# Fitting a helical minibinder to the surface of LptB

The surface this binder covers on LptB, the ATP-binding protein of the lipopolysaccharide export system, centres on a loop with phenylalanine and proline side chains and accessible backbone groups. To one side lies a helix bearing leucine and valines, and to the other a patch of histidines and arginine. The binder is a helical protein of 83 residues that meets this surface with its second, third and fourth helices.

Target sequence: MSRNPLLEVRNVVKIFGGFRALDGISFSLERGEILGLVGPNGSGKTTCINVISGLYKPDGGQVIFANRHVAGNAPHHMARLGINRTFQIPKPFHDLTVAQNILVVHSTHKQNTIGDPLEFVGLQEFATRKASSLTSGQQKLLDLARALASSPSLLLIDELAAGLSPSELDDVAHKLQLLASKGISLLVVEHLLGFVNQLTQRVIVMNAGKEIFEGNLTSAAKDEQVIEIYLGR

Starting binder sequence: MTKEEKVKKIEELVKEMEEKANEYYKSEFLKNIAKILLKEFFDLVKESDLEEADLQLAQKLLYMDIGFGPFVDIDEIYNVLNA

Folding the sequences together gives this model.
């Protein structure tokens, strides 16, 4: 199939004080793909996204992006290469308006495949309000707009679903699918299998710092090892 | 480095960044945005436990790199935070 995936994670290891938070995880992501990265709390999902985005330098293995070895680059260098991310708990500049938070990004980009990021996420009517006045769900949408404003080719989504209303979740799922249809690749870190099911059928299930299942979501839901991890806690 | 050493070094770097932003931007509006960004970032640095990986600081650096990157290399701030 693909001879040239957009992202390859090869035997990546991350150790904190002797604890192997990532224990040789491997997977790949194709161009224009939405890939789900799921698992229980403590499975290593957050550590994995932090390594790919450059927050953590891995202790072993390789991260290959667009045919370049990128492991260990700082987050701002990863963003310049085309890897950007949302954060589980967004921290926008509180004393700036919604529009001003995005304006900083706009000064460095000439074009964006999705048009106005604030309009794309549905925050244009809040443009003149201070970012601190947004609900927690709206701040997640602002963070998505911020990440999109850098025109990434790979977007890492870190538990965006948490804190969104059911209608917001449906709307976001549609918007993420639209991004993928326009050629933006997505790695979606979530614990809600139902939300991931709206987005994609291809998932990596993590436990104890390793992938334990790779395949479609339907098969994952029937896999004995996957079931045990979510039931056995 | 100790937190106190990191804070002092970052204060110097932020002042340099503000000076460069004032030279780069012609608009008082954009200069004021840069000033607000740098103040909020430095306030966060002073309040943070710099012994931990800090996702808030990483988020602020991503915003600042986009706004300041054309004329300021924020690698020095990143290196001090991770020293």
């Amino acid at each position: 199939m693909s001879r040239n995936p957009l992202l390859e994670v090869r035997n990546v290891v991350k150790i904190f004080g002797g604890f192997r938070a990532l224990d040789g995880i491997s997977f790949s992501l194709e161009r224009g793909e939405i890939l789900g990265l799921v698992g229980p709390n403590g499975s290593g999902k957050t550590t994995c996204i932090n390594v790919i985005s450059g927050l953590y330098k891995p202790d072993g293995g390789q991260v290959i992006f667009a045919n370049r070895h990128v492991a260990g680059n700082a987050p701002h260098h990863m963003a310049r290469l085309g890897i950007n991310r949302t954060f589980q708990i967004p921290k926008p500049f509180h004393d700036l308006t919604v529009a001003q938070n995005i304006l900083v990004v706009h000064s460095t980009h000439k074009q964006n495949t999705i048009g106005d990021p604030l309009e794309f996420v549905g925050l244009q009517e809040f443009a003149t309000r201070k970012a601190s006045s947004l609900t927690s769900g709206q701040q997640k949408l602002l963070d998505l707009a911020r990440a999109l404003a850098s025109s990434p080719s790979l977007l890492l989504i870190d538990e965006l679903a948490a804190g969104l209303s059911p209608s917001e979740l449906d709307d976001v799922a549609h918007k993420l699918q639209l991004l993928a249809s326009k050629g933006i690749s997505l790695l979606v870190v979530e614990h809600l299998l139902g939300f991931v099911n709206q987005l994609t059928q291809r998932v990596i299930v993590m436990n104890a710092g390793k992938e334990i299942f790779e395949g479609n979501l339907t098969s994952a839901a029937k896999d004995e090892q996957v079931i045990e991890i979510y039931l056995g806690r | 480095m100790t937190k106190e050493e990191k804070v002092k070094k970052i204060e110097e770097l932020v002042k340099e960044m503000e000076e460069k932003a004032n030279e780069y931007y012609k608009s008082e509006f954009l200069k004021n945005i840069a000033k607000i960004l740098l103040k909020e970032f430095f306030d966060l640095v002073k309040e943070s436990d710099l012994e931990e990986a800090d996702l808030q600081l990483a988020q602020k650096l991503l915003y600042m790199d986009i706004g300041f990157g054309p004329f300021v290399d924020i690698d020095e701030i990143y290196n001090v935070l991770n020293a």

Every structure and outcome here comes from computational prediction, and no affinity has been measured. Each trial mutates the parent, meaning the best design so far, and is compared with it.

## Around the rim of the site

Trial 1, L62I in helix 3, leaves predicted binding about the same. The binder's leucine rests against target Phe87, whereas isoleucine leans toward target Pro75. Trading one nonpolar partner for another seems an even exchange, and the starting design remains the parent.

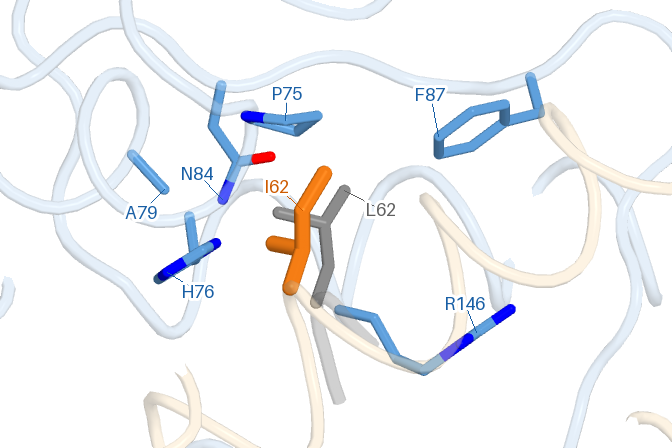
L62I is shown with the old side chain in gray, the new one in orange, and target residues including Pro75 and Phe87 in blue. In every panel, a dashed line is a polar contact in that particular model; the discussion ignores those that don't recur across predictions.

Trial 2 makes F29M in helix 2, with no appreciable change in predicted binding. Methionine reaches target Leu103 just as phenylalanine does, although binder Leu62 loses touch with target Phe87. An aromatic ring appears unnecessary for this contact. The parent keeps Phe29.

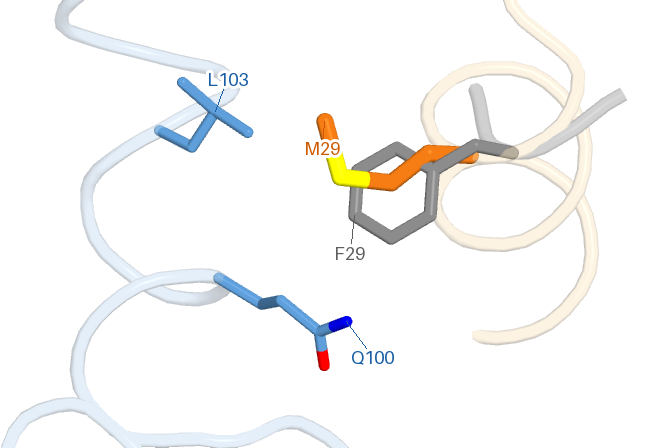
F29M is shown beside target Gln100 and Leu103.

Trial 3, D75H in helix 4, is predicted to bind about as tightly as the parent. Aspartate hydrogen bonds to target His76 and His77, while histidine finds no lasting partner. Binder Tyr78 also leaves target Pro75 and His76, and binder Ile66 gains target Ala79. This suggests that the aspartate's bonds are dispensable, but the mutation is not adopted.

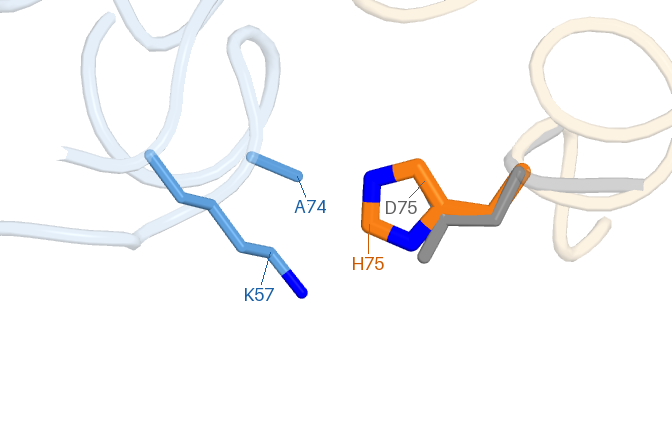
D75H is shown near target Lys57 and Ala74, with the old binder overlaid on the new pose.

## The hydrophobic patch from target Phe93 to Val105

Trial 4 introduces G67F in helix 3 and is predicted to bind far more tightly. Glycine, having no side chain, only grazes target Val104. Phenylalanine lays a ring against that valine, and binder Met64 gains contact with target Phe93. Burying more nonpolar surface probably helps, and replacing a flexible glycine may also steady the helix. This variant becomes the parent.

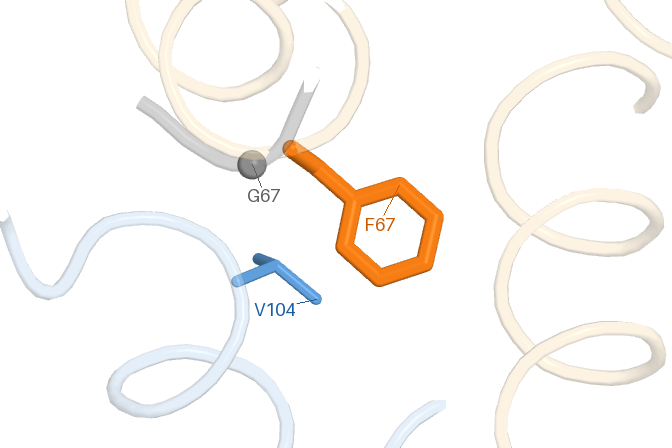
G67F is shown next to target Val104.

Trial 5, I36E in helix 2, is predicted to bind far more weakly. Isoleucine lies against target Asp95 and Leu96. Glutamate instead touches target Pro92 and brings its negative charge close to Asp95, while binder Gln59 loses target Pro90. Charge repulsion and the lost leucine contact are the likely costs, so Ile36 stays.

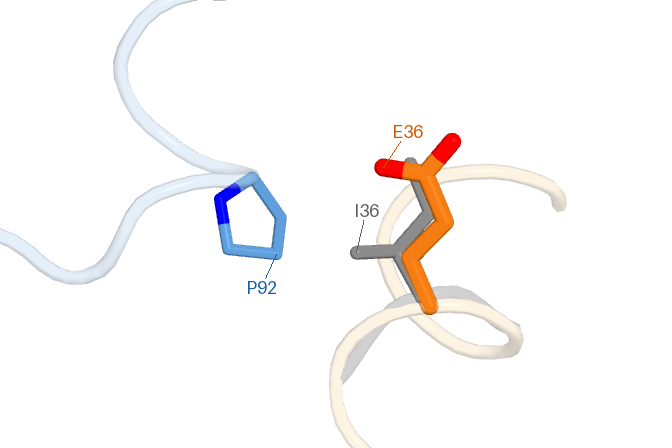
I36E is shown with target Pro92, the old binder superimposed on the new pose.

With F67L in trial 6, the design is predicted to bind more weakly. Leucine meets target Val105 in place of Val104. Binder Phe29, Leu37 and Ile66 lose their respective contacts with target Leu103, Val104 and Val105, although new contacts form with target Asn101 and His106. The larger ring seems to seat the binder better along this target helix, and Phe67 is retained.

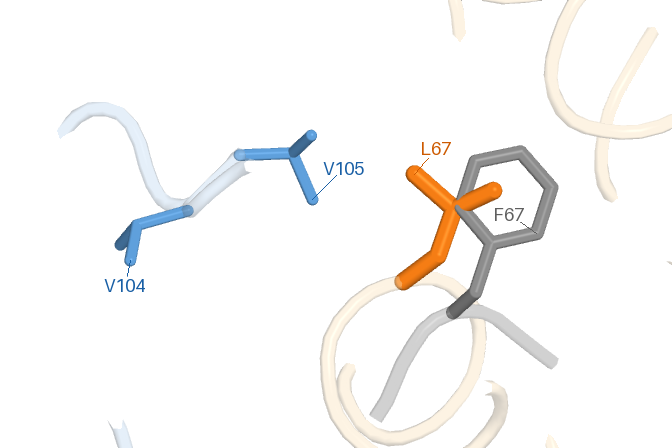
F67L is shown with target Val104 and Val105.

Trial 7 combines E40W+A53V+D65Q+G69Y, and predicted binding is much weaker. In the parent, binder Glu40 hydrogen bonds to the backbone of target His94 and Asp95, and binder Asp65 forms a salt bridge with target Arg80. Binder Ala53 touches target Leu55, and binder Gly69 skims Arg80. Removing both carboxylates while adding bulk could be costly, but the variant cannot be placed reliably on the target, and no single mutation can be blamed. The parent stands.

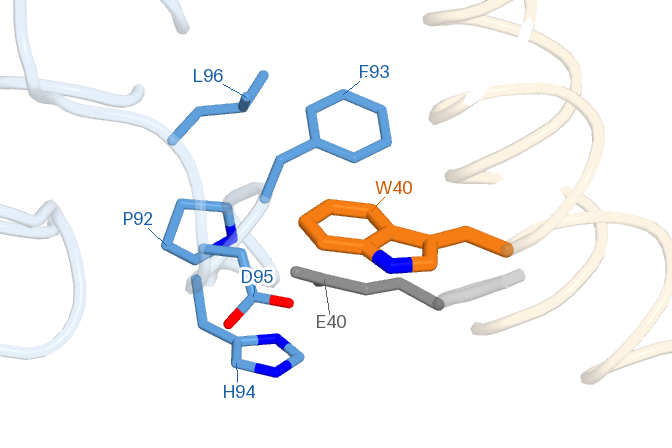
E40W is shown with the target loop from Pro92 to Leu96.

Trial 8, L37W in helix 2, is predicted to bind far more weakly. Leucine spans target Phe93 and Val104, whereas tryptophan contacts Phe93 and Leu96. Binder Phe67 is parted from Val104, which binder Ile66 now touches, and binder Phe29 loses target Leu103. The rigid indole is probably too large to fit without displacing its neighbours. The mutation is dropped.

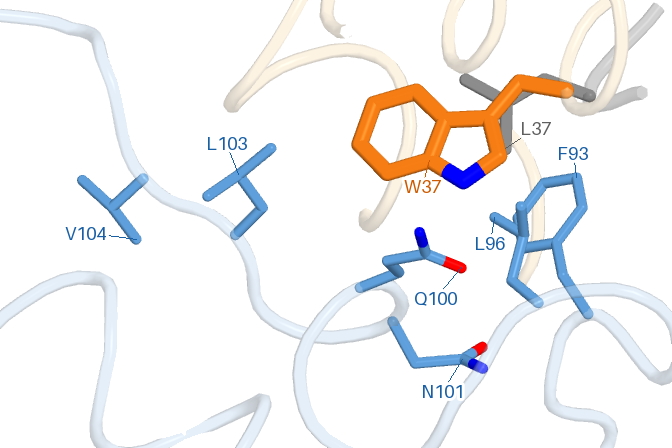
L37W is shown among target residues including Phe93, Leu96, Leu103 and Val104.

For trial 9, F29V+I36V+E40K+D75P, the prediction is much weaker binding. No trustworthy bound arrangement emerges, so only the parent's contacts offer clues. The valines shorten side chains that reach target Leu103 and Leu96. Lysine cannot accept the backbone hydrogen bonds that binder Glu40 does, and proline removes the carboxylate facing target His76 and His77. These effects cannot be separated, and none of the mutations is kept.

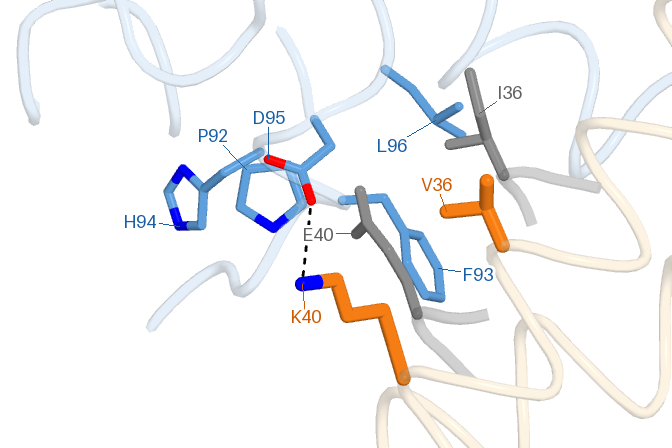
E40K and I36V are shown beside target Pro92, Phe93, His94, Asp95 and Leu96.

## Along the central loop

Trial 10 places Q59V in helix 3 and is predicted to bind far more weakly. Glutamine lies along target Phe87, Pro90 and Lys91 and hydrogen bonds to the backbone of Ile89 and Lys91. Valine keeps only Phe87. Binder Lys60 also loses its bond to the Lys91 backbone, and binder Met64 leaves target Phe93. This loop apparently needs the reach and polar amide of glutamine, so Gln59 stays.

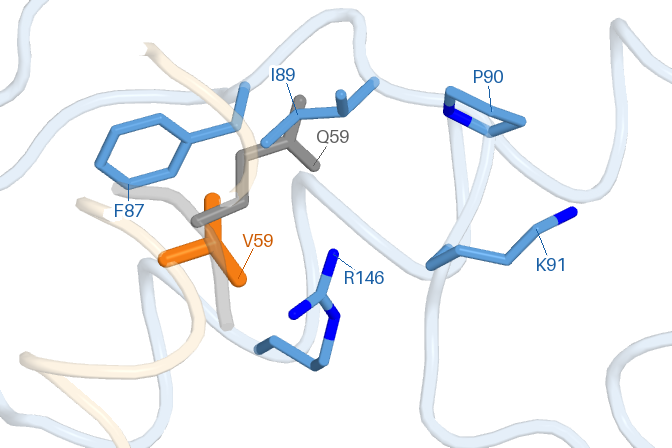
Q59V is shown with target Phe87, Ile89, Pro90, Lys91 and Arg146.

In trial 11, L37M is predicted to bind far more tightly. Methionine preserves leucine's contacts with target Phe93 and Val104 and adds Leu96, while binder Tyr63 gains target Asn101. Tryptophan also reaches Leu96, but gives up Val104. A slender, flexible chain plausibly fills this space without crowding it. The new parent carries both Met37 and Phe67.

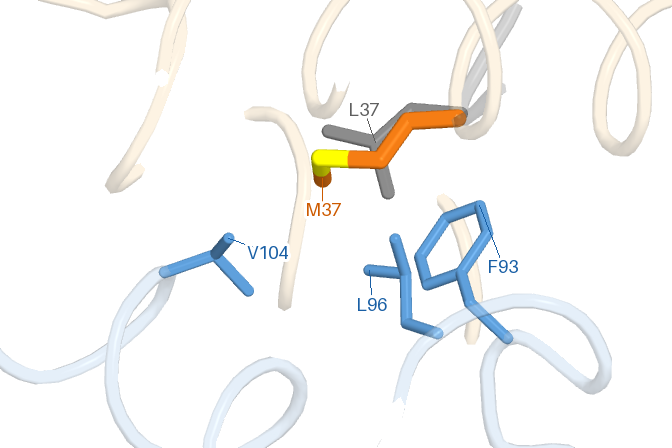
L37M is shown among target Phe93, Leu96 and Val104.

Trial 12, F29Y+M37E+A53T+D65Y, sharply weakens predicted binding. Its placement on the target is too uncertain to interpret. Judging from the parent, binder Glu37 would put a charge among target Phe93, Leu96 and Val104, and binder Tyr65 could not maintain the salt bridge to target Arg80. Both are plausible costs, though the other mutations may contribute. The parent is unchanged.

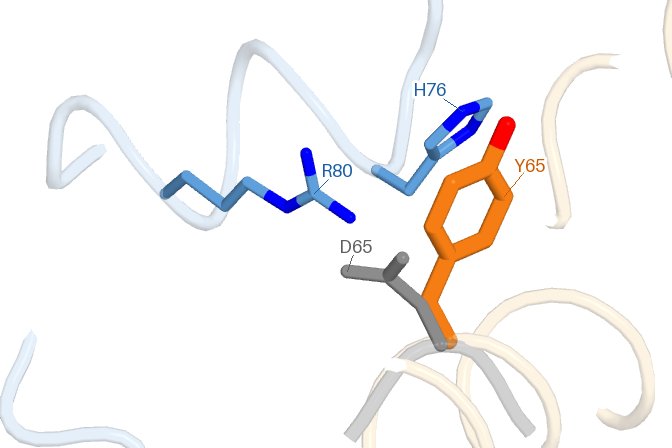
D65Y is shown near target His76 and Arg80, with the variant overlaid on the earlier design's pose.

Trial 13 makes K60Q in helix 3, and predicted binding is essentially unchanged. Lysine hydrogen bonds to the backbone of target Lys91 and Pro92 and lies against Phe93. Glutamine gives up those bonds but touches Lys91 and Phe93. Binder Gln59 gains a bond to target Arg146, while binder Tyr63 loses contacts, including target Phe93. Gains and losses may balance, and the parent keeps Lys60.

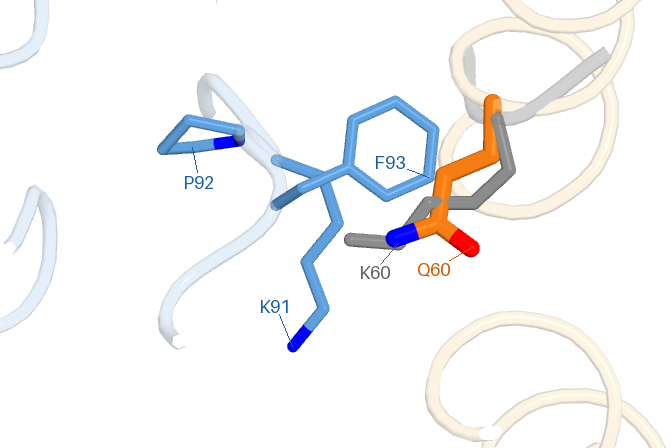
K60Q is shown beside target Lys91, Pro92 and Phe93.

The variant in trial 14, M37V+E40D+K60Y+F67V, is predicted to bind far more weakly. Binder Val37 reaches only target Phe93. Binder Asp40 loses glutamate's backbone hydrogen bonds yet remains near the negative charge of target Asp95. Binder Tyr60 touches target Lys91 and Phe93, and binder Val67 still meets target Val104. Shortening several side chains together probably loosens the fit, and the set is discarded.

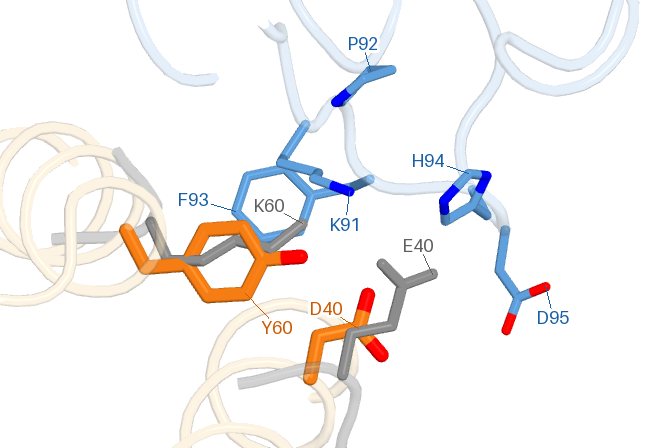
E40D and K60Y are shown along the target loop from Lys91 to Asp95.

Trial 15, I33V+E40Y+P70S+I74H, is also predicted to bind much more weakly. The binder shifts, and its Val33 meets target Phe93, Leu96 and Val104, where isoleucine meets Leu96 and Gln100. Binder Tyr40 touches target Pro92 and lacks glutamate's backbone bonds. Binder position 70 still has no steady partner, and position 74 still touches target His76. Losing Glu40 is a reasonable suspect, but no trial changes it alone. The parent is retained.

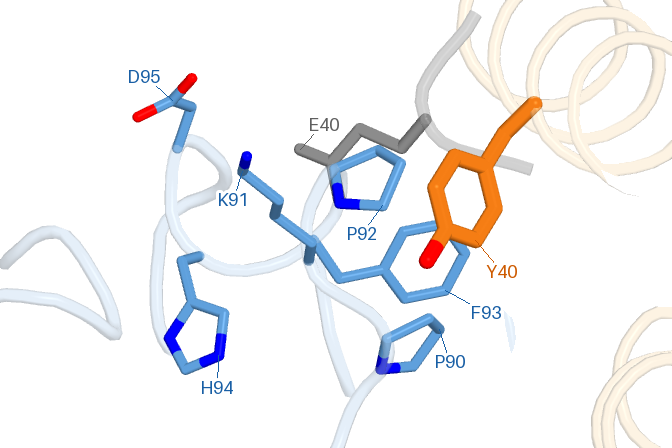
E40Y is shown with target residues Pro90 through Asp95.

## The face of binder helix 3

Trial 16 brings together D54K+L55E+K60Q+L62I and is predicted to bind more tightly. Binder Asp54 only brushes target Leu55, whereas Lys54 lies against target Tyr56. Binder Glu55 keeps the old leucine's contact with target Leu55, loses Phe87 and adds a hydrogen bond to target Asn50. Binder Gln60 retains target Phe93, and binder Ile62 retains target Pro75 and Phe87.

K60Q and L62I each make little difference alone in earlier parents, which hints at a role for positions 54 and 55, though the gain can only be assigned to the set. All four mutations pass into the new parent.

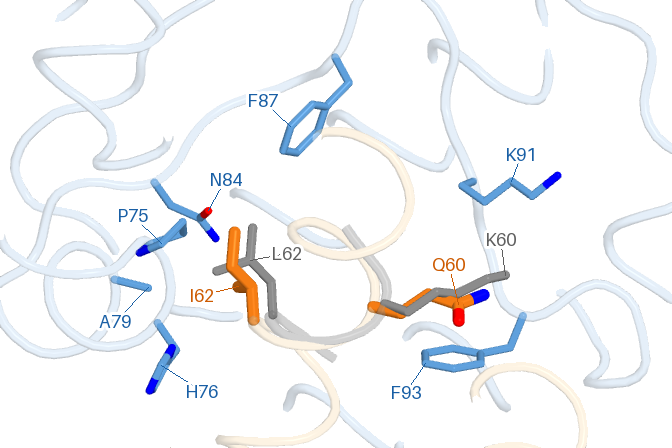
L62I and K60Q are shown with target residues including Pro75, Phe87, Lys91 and Phe93.

In trial 17, E28K+I36T+Q56L+Q60F leaves predicted binding about level. Binder position 28 has no lasting target contact in either form. Binder Thr36 still meets target Asp95 and Leu96, binder Leu56 still meets target Lys91, and binder Phe60 touches Lys91 as well as target Phe93. Unlike glutamate, threonine at 36 preserves the contacts without adding charge, which may explain why it is tolerated here. The set is not carried forward.

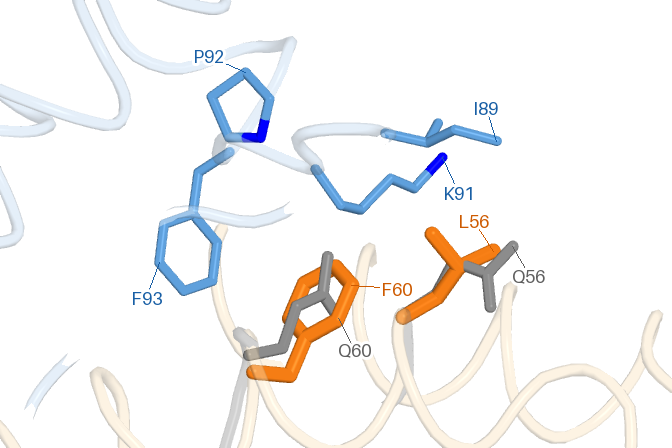
Q60F and Q56L are shown near target Ile89, Lys91, Pro92 and Phe93.

Trial 18, Y63E, is predicted to bind about as tightly as the parent. Tyrosine hydrogen bonds to target Asn84 and rests against Val105 and Arg146. Glutamate loses the Asn84 bond but keeps the other partners, adds target Phe93 and forms a salt bridge with Arg146. Binder Gln59 meanwhile loses its bonds to Arg146 and the target Ile89 backbone, perhaps cancelling the benefit. Tyr63 stays.

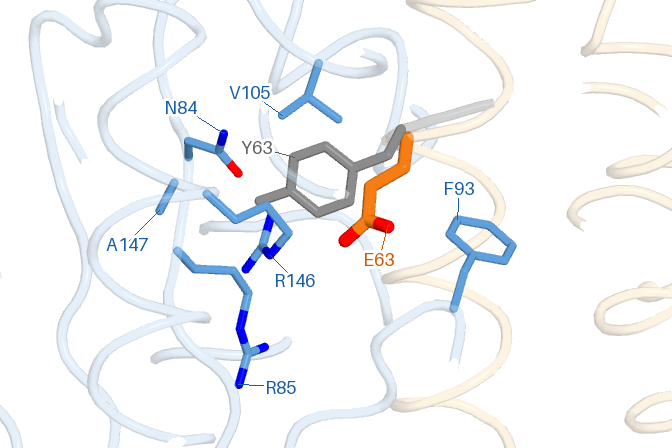
Y63E is shown among target residues including Asn84, Phe93, Val105 and Arg146.

## The interface as a whole

The best design is the one from trial 16. It carries L37M+D54K+L55E+K60Q+L62I+G67F and is predicted to bind far more tightly than the start, in a confidently modelled complex.

Final binder sequence: MTKEEKVKKIEELVKEMEEKANEYYKSEFLKNIAKIMLKEFFDLVKESDLEEAKEQLAQQLIYMDIFFGPFVDIDEIYNVLNA

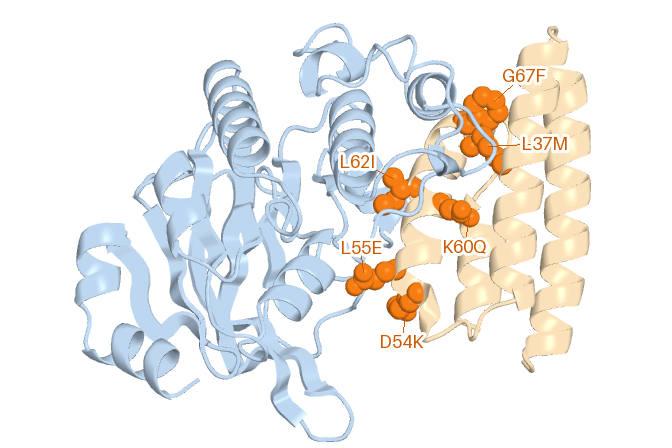
The final complex is shown with the target in pale blue, the binder in pale orange, and side chains that differ from the start as orange spheres.

The predictions favor well-fitted nonpolar side chains over target Phe93 and Val104: flexible methionine at binder position 37 and phenylalanine at 67, with an uncharged residue at 36 beside target Asp95 and Leu96. They also favor polar groups long enough to reach the central loop's backbone, most clearly binder Gln59. Binder Glu40 on that loop, Asp65 opposite target Arg80, and Lys54 and Glu55 near target Tyr56 and Asn50 look worth keeping, although the evidence comes only from combined mutations.

Binder positions 29, 60, 62, 63 and 75 accept the single substitutions tried with little predicted effect. The changes the predictions argue against are a negative charge at 36, a bulky ring at 37, a short nonpolar residue at 59, and a smaller side chain in place of the ring at 67.